A binder for this site on the archease from the TACK group of archaea faces a mixed surface, where acidic and basic side chains lie among leucines, a proline and a tyrosine. Covering the nonpolar groups releases water, but any charge buried with them needs a partner. The binder here is a nanobody, numbered sequentially along its chain rather than by an antibody convention. All structures and binding outcomes below are computed, and none has been measured.

Target: MVSMTGGYRFLPHTADIKVEAWGSDLEEAFKYAGIAFSDIIVDVSKVKKKLSREFDADGGDIQELLYNFIERLILFVDLENIIFSDFNIDMKKASTYILNCTAYGDYIDPDIHGYKTLVKAITYHEMEIIEMPEKILIRYVVDI

Starting nanobody: EVQLVESGGGLVQAGGSLRLSCVASGIILEEHKMAWYRQPPGNERDWVATIIKGNINYADSVKGRFTVSRDNAKNTLYLQMNSLEPEDTATYYCWDANAKIWGQGTLVTVSS

In silico complex, binder last:
């Protein structure tokens, strides 16, 4: 028996896009936060795993780690025209929080992937990390 | 109404050069994320280059040979293509990511 415990949805927002993502642990919650980010820009269900990229992020707390993680994804879109549909994430806490990621996706083709909108930046405004007994909940806002 | 019109394509010998133009109307091109794509005959469309503000990024296959520039007064985006190879044969398209619109395309044929 295999259960999918993670997910995401978009919350109402007047001017920007707000994501709520979750998982059974922090790594799974970050995975769905990343998938949600891609689904802002394209129809993520259309993104095949034709390539991969490895990268790291760190932060002094979990919010900073999330900010830096999503900012790296913004940079892959802006600098390399790459969008990801899946993530393999390892996290560790040492003197700071450290994230090691292999991300899987494709070069963006607007017609194949269903281009939706641009993302300018992630913000700390309204960012939340909420620990519950059986899940981790993440909320973040991107400027569009 | 936003329109993008590409021009400058044609037949060129390998090693040669061409400059493509994309004239925009209905937008201020400088304020938009613009890209060049190309579609080789019988193949999927490939990303070539993107410009947003003053930042320009290129696909690996064209780095060092292709240069994007912009003339804001003419609301025109350019693609300078040097050291052309037969593999560069494609229809070249201008894409506006903000307006979500393509140009009609311009055919470049590179002969050996």
């Amino acid at each position: 028996m295999v259960s999918m415990t993670g997910g995401y949805r978009f919350l109402p927002h007047t001017a920007d896009i707000k994501v709520e993502a979750w998982g059974s642990d922090l790594e799974e919650a970050f995975k769905y936060a990343g998938i949600a980010f891609s689904d802002i820009i394209v129809d993520v269900s259309k993104v095949k795993k034709k390539l991969s990229r490895e990268f790291d992020a760190d932060g002094g707390d979990i919010q900073e780690l999330l900010y830096n993680f999503i900012e790296r994804l913004i940079l892959f879109v802006d600098l390399e025209n790459i969008i990801f549909s899946d993530f393999n994430i390892d996290m560790k806490k040492a003197s700071t929080y450290i994230l090691n990621c292999t991300a899987y996706g494709d070069y963006i083709d607007p017609d194949i992937h269903g281009y939706k909108t641009l993302v300018k930046a992630i913000t700390y405004h309204e960012m939340e990390i909420i620990e519950m007994p059986e899940k981790i909940l993440i909320r973040y806002v991107v400027d569009i | 109404e936003v329109q993008l019109v590409e021009s400058g394509g044609g037949l060129v010998q390998a090693g040669g050069s061409l400059r493509l133009s994309c004239v925009a109307s209905g937008i201020i091109l400088e304020e938009h994320k613009m890209a060049w794509y190309r579609q080789p005959p019988g193949n999927e469309r490939d990303w070539v280059a993107t410009i947003i503000k003053g930042n320009i990024n290129y696909a690996d296959s064209v780095k060092g040979r292709f240069t994007v520039s912009r003339d804001n007064a003419k609301n025109t985006l350019y693609l300078q293509m040097n050291s052309l190879e037969p593999e560069d044969t494609a229809t070249y398209y201008c894409w506006d990511a903000n307006a979500k619109i393509w140009g009609q395309g311009t055919l470049v044929t590179v002969s050996s």

In the starting complex, the binder's Lys33, Glu44 and Arg45 form salt bridges with the target's Asp78, Lys50 and Asp111, respectively. The binder's framework also contributes Tyr37, Trp47 and Trp102, while CDR3 meets the target around Tyr115. This design is the first reference, and each step is built on and compared with the reference then current.

## Step 1: Ala97

The mutation p.Ala97Ile enlarges a CDR3 residue whose methyl group rests against the target's Tyr115. Predicted affinity is much lower, and the reference stands. No reliable pose emerges, perhaps because there is too little room for a branched side chain.

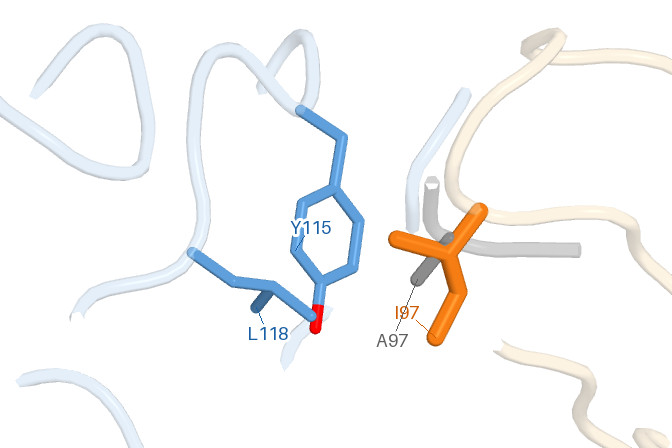
p.Ala97Ile near Tyr115 and Leu118, with the old side chain gray, the new one orange and target residues blue. These views use one predicted model apiece and draw its polar contacts as dashes; only those that persist from model to model count as bonds in the text.

## Step 2: Trp95 and Ala97

The binder's Trp95 lies against the target's Pro110 and Tyr115, the latter shared with Ala97. Combining p.Trp95Val with p.Ala97Tyr has a strongly negative predicted effect, and the pair is dropped. The complex cannot be placed with confidence. Either the loss of the broad indole or crowding at 97 could be responsible.

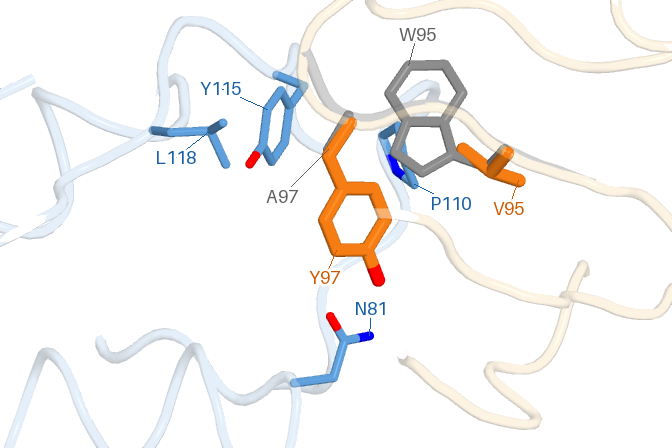
p.Trp95Val and p.Ala97Tyr laid onto the earlier pose, with target Asn81, Pro110, Tyr115 and Leu118.

## Step 3: Leu29 and Met34

The mutations p.Leu29Val and p.Met34Ile alter CDR1 residues that make no lasting contact with the target. Predicted affinity is higher, and this variant becomes the reference. The new residues also stay clear of the target, so contacts do not explain the gain. One or both β-branched side chains may steady the region around the binder's Lys33.

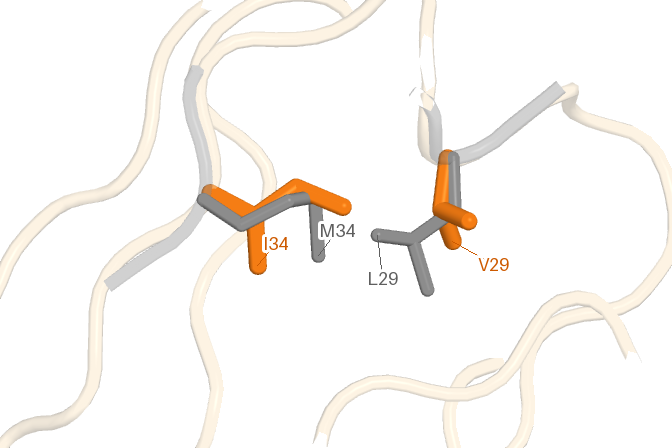
p.Leu29Val and p.Met34Ile, with no target residue close enough to draw.

## Step 4: Asn57 and Ala97

In CDR2, Asn57 hydrogen-bonds to the backbone of the target's Asp78 and touches Leu79. Here p.Asn57Tyr accompanies p.Ala97Val, beside the target's Tyr115. The predicted effect is strongly negative, and neither is kept. The binding geometry becomes uncertain. Valine may crowd as isoleucine seems to, while tyrosine lacks the short amide that reaches the backbone.

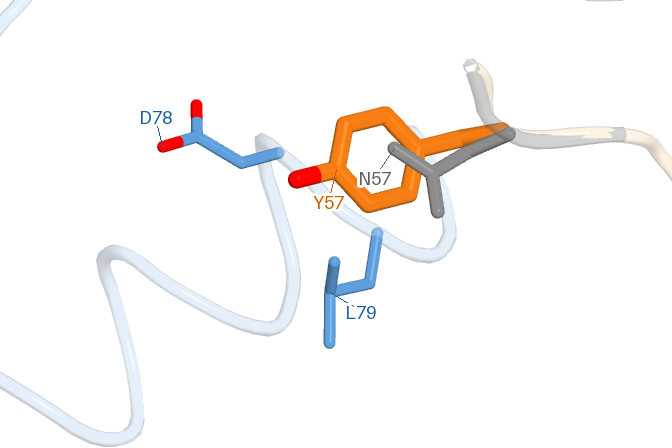
p.Asn57Tyr laid onto the earlier pose, with target Asp78 and Leu79.

## Step 5: Asn57 and Trp95

This step pairs p.Asn57Lys, at the contact with the target's Asp78 and Leu79, with p.Trp95Tyr, over its Pro110 and Tyr115. Much lower predicted affinity leaves the reference in place. No dependable pose results. Lysine might seem suited to an acidic neighbor, but the original bond is to backbone and probably depends more on reach than charge. The smaller ring at 95 may also contribute.

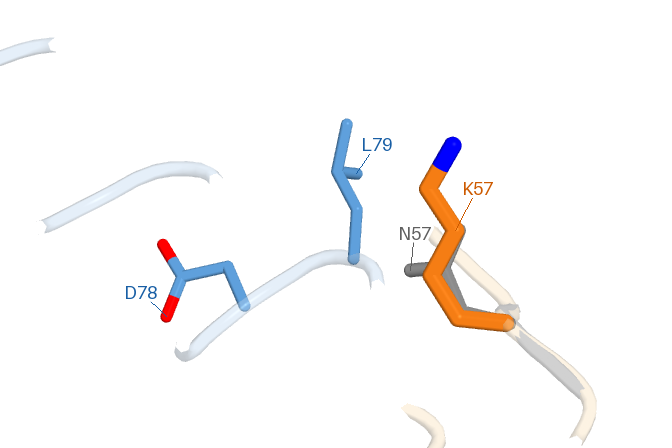
p.Asn57Lys laid onto the earlier pose, with target Asp78 and Leu79.

## Step 6: Asn57 and Asn98

The mutation p.Asn57Trp replaces the amide bonded to the target's Asp78 backbone, and p.Asn98Gln lengthens a CDR3 residue that only grazes its Leu118. Predicted affinity is lower, so both are discarded. Trp57 lies against Asp78 and Leu79 without the hydrogen bond, Gln98 leans on Leu118, and the binder's Glu44 loses its salt bridge to Lys50. The added packing apparently fails to repay these polar losses.

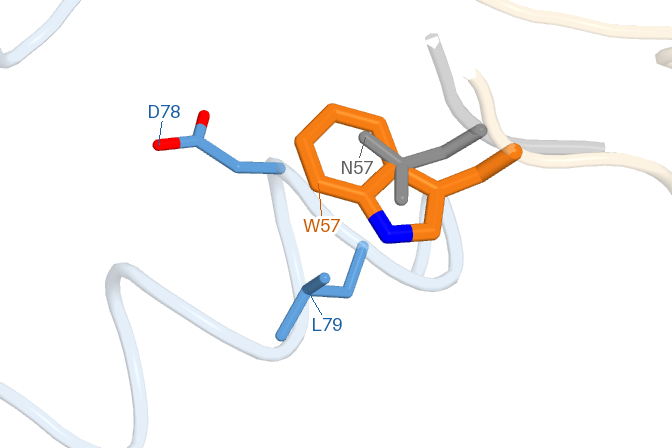
p.Asn57Trp beside target Asp78 and Leu79.

## Step 7: Ile52

The CDR2 residue Ile52 has no persistent target contact, and p.Ile52Trp gives it a large aromatic ring. The predicted effect is positive, making this the new reference. Trp52 reaches the target's Leu118, which the binder's Lys33 also touches. The indole probably buries nonpolar surface beyond isoleucine's reach.

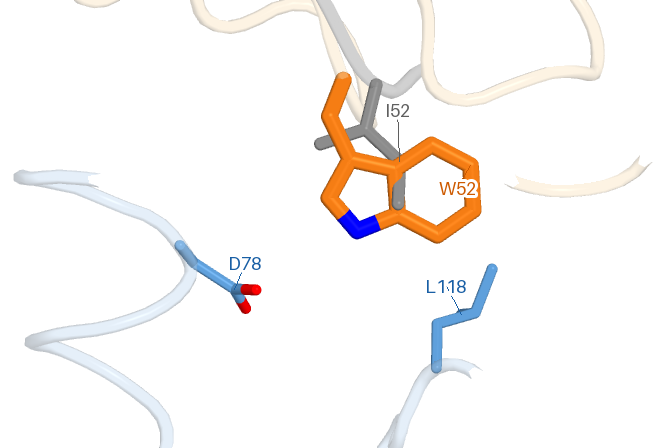
p.Ile52Trp with target Asp78 and Leu118.

## Step 8: Ala97

With p.Ala97Ser, the binder's methyl group against the target's Tyr115 acquires a hydroxyl. Predicted affinity is far lower, and alanine stays. The model finds no convincing pose. Since both serine and isoleucine fare badly, the space seems to suit a very small nonpolar group, and a buried hydroxyl may lack a partner there.

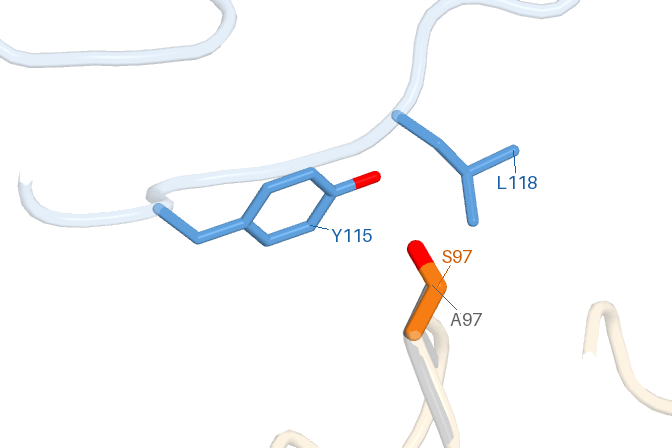
p.Ala97Ser laid onto the earlier pose, with target Tyr115 and Leu118.

## Step 9: Ile56 and Ala97

The mutation p.Ile56Thr, at a CDR2 position with no stable target contact, joins p.Ala97Ser beside the target's Tyr115. The reference holds, as the predicted effect is strongly negative. The pose is again unresolved. Ser97 alone does as much, so little can be learned about Thr56.

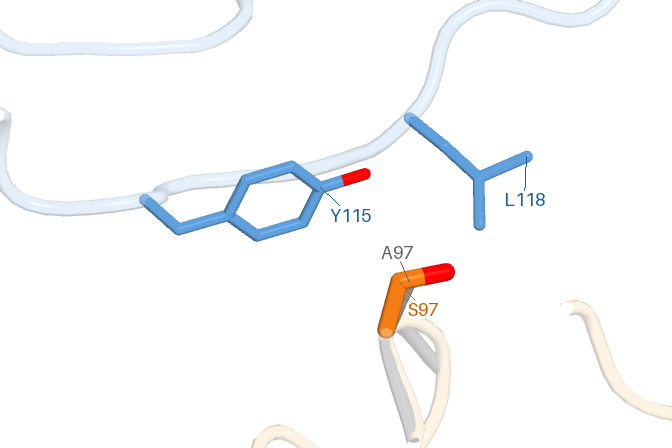
p.Ala97Ser laid onto the earlier pose, beside target Tyr115 and Leu118.

## Step 10: Ile28 and Asn55

Neither Ile28 in CDR1 nor Asn55 in CDR2 engages the target consistently. With p.Ile28Thr and p.Asn55Tyr, predicted affinity is higher, and the pair enters the reference. Neither replacement forms a lasting target contact, which leaves the gain unexplained and its source unassigned.

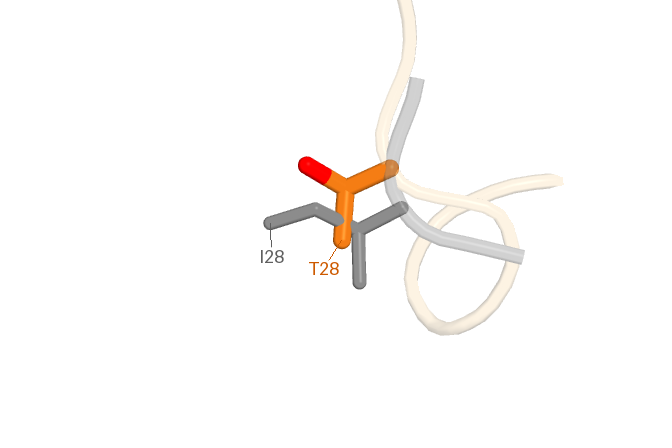
p.Ile28Thr, with no target residue near enough to show.

## Step 11: Trp52 and Asn57

Here p.Trp52Phe shrinks the binder's ring against the target's Leu118, and p.Asn57Asp charges the residue bonded to its Asp78 backbone. The predicted effect is large and negative, and the reference is unchanged. No trustworthy pose is found. Aspartate keeps asparagine's shape but cannot donate a side-chain hydrogen bond, and the target's Asp78 and Glu80 may repel it. Phenylalanine may also cover Leu118 less well.

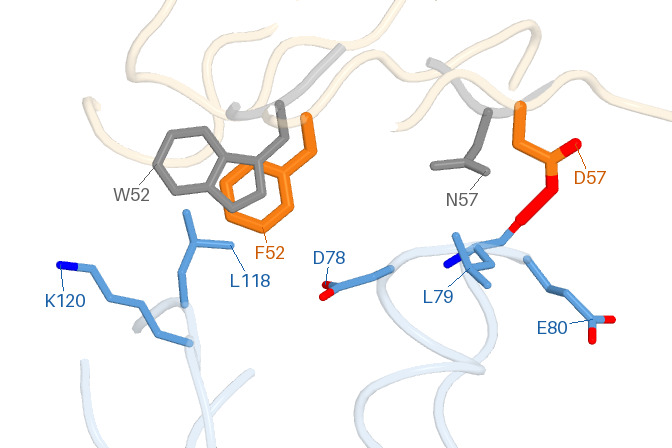
p.Trp52Phe and p.Asn57Asp with target Asp78, Leu79, Glu80, Leu118 and Lys120.

## Step 12: Lys33 and Asn57

The binder's Lys33 pairs with the target's Asp78 and touches Leu118, while Asn57 bonds to the Asp78 backbone. Together, p.Lys33Ser and p.Asn57Asp give much lower predicted affinity and are set aside. The placement is uncertain. Removing a positive charge and adding a negative one plausibly leaves this acidic patch uncompensated, though the two effects cannot be separated.

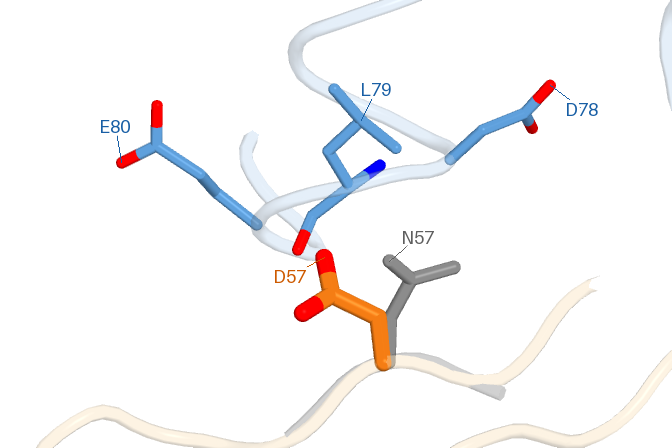
p.Asn57Asp laid onto the earlier pose, with target Asp78, Leu79 and Glu80.

## Step 13: Ile34 and Trp52

The mutations p.Ile34Met and p.Trp52Ile restore two starting residues, replacing one that stays off the target and one that covers its Leu118. Predicted affinity is far lower, so the reference keeps Ile34 and Trp52. Neither restored residue holds a target contact, and the binder's Asn57 loses its bond to the Asp78 backbone. Consistent with step 7, Trp52 may help anchor CDR2, although position 34 could share the effect.

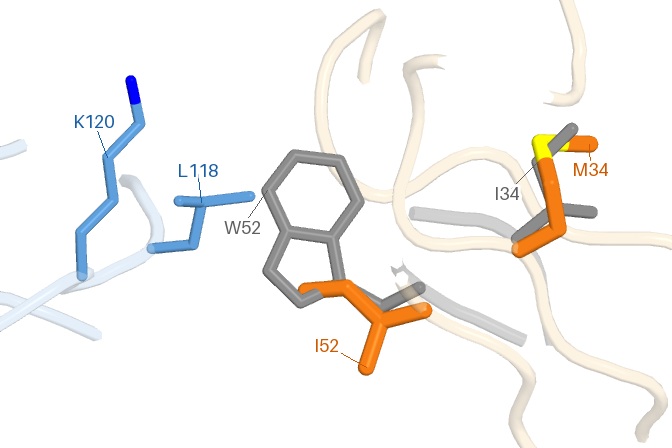
p.Ile34Met and p.Trp52Ile with target Leu118 and Lys120.

## Step 14: Trp95

Now p.Trp95Tyr is made alone, changing the binder's ring that spans the target's Pro110 and Tyr115. Its predicted effect is strongly negative, and tryptophan remains. Tyr95 retains Pro110 but loses Tyr115. Elsewhere, the binder's Lys33 gains a hydrogen bond to Tyr115 and its Lys100 settles against Lys116, without making up the loss. The indole's breadth seems necessary to cover both target rings.

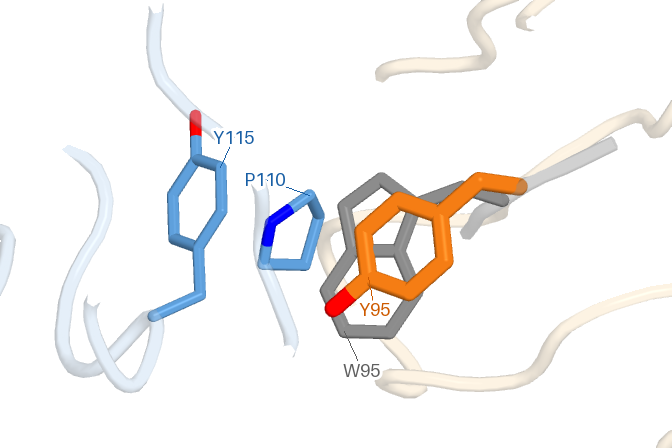
p.Trp95Tyr with target Pro110 and Tyr115.

## Step 15: Asn98 and Lys100

In CDR3, p.Asn98Val changes the residue brushing the target's Leu118, and p.Lys100Ala shortens one that touches Tyr115 and hydrogen-bonds to the Lys116 backbone. Predicted affinity is lower, and the pair is not retained. Val98 still only skims Leu118, while Ala100 keeps the Tyr115 contact but loses the hydrogen bond. The binder's Ala97 trades its packing against Tyr115 for a bond through its own backbone. The lost link to Lys116 is a plausible cause, though neither mutation is tested alone.

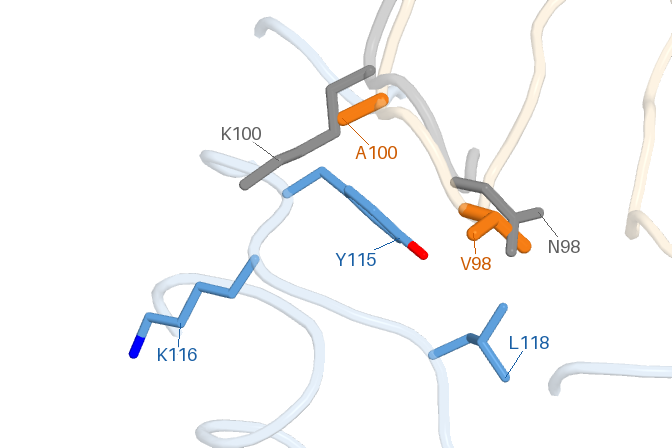
p.Asn98Val and p.Lys100Ala with target Tyr115, Lys116 and Leu118.

## The final design

The best design is the reference from step 10, carrying p.Ile28Thr, p.Leu29Val, p.Met34Ile, p.Ile52Trp and p.Asn55Tyr. Its predicted affinity is much higher than that of the start, and its interface is modelled with confidence.

Final nanobody: EVQLVESGGGLVQAGGSLRLSCVASGITVEEHKIAWYRQPPGNERDWVATIWKGYINYADSVKGRFTVSRDNAKNTLYLQMNSLEPEDTATYYCWDANAKIWGQGTLVTVSS

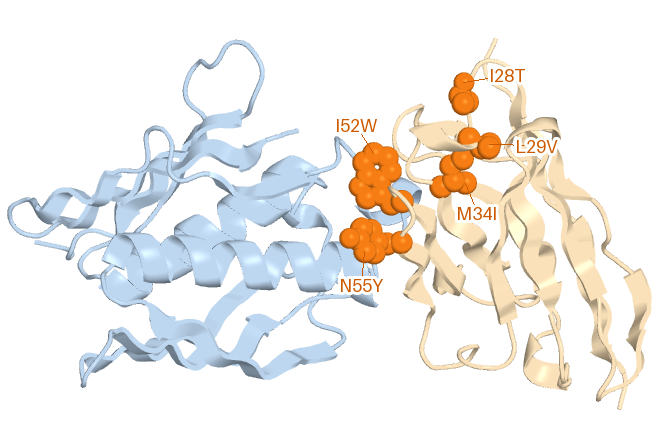
The final complex, with the target pale blue, the binder pale orange and side chains that differ from the start as orange spheres.

## What the predictions favor

The predictions favor broad aromatic side chains over the target's nonpolar groups, with Trp95 across Pro110 and Tyr115 and Trp52 against Leu118. Position 97 suits alanine's small, nonpolar methyl. Around the target's Asp78, they favor a positive charge at 33 and a short, neutral hydrogen-bond donor at 57, while Lys100 links to the Lys116 backbone. Support for these three comes only from paired mutations.

The framework contacts are never mutated, but remain part of the modelled interface. The binder's Glu44 pairs with Lys50, and its Arg45 with Asp109 and Asp111. Its Tyr37 hydrogen-bonds to Asn81 and the Ile108 backbone, Trp47 lies against Glu80 and Asn81, and Trp102 covers Pro110 and Asp111.

The changes to avoid, by these predictions, are added bulk or polarity at 97, smaller side chains at 52 and 95, negative charge near the target's Asp78, and giving up a backbone hydrogen bond for extra packing.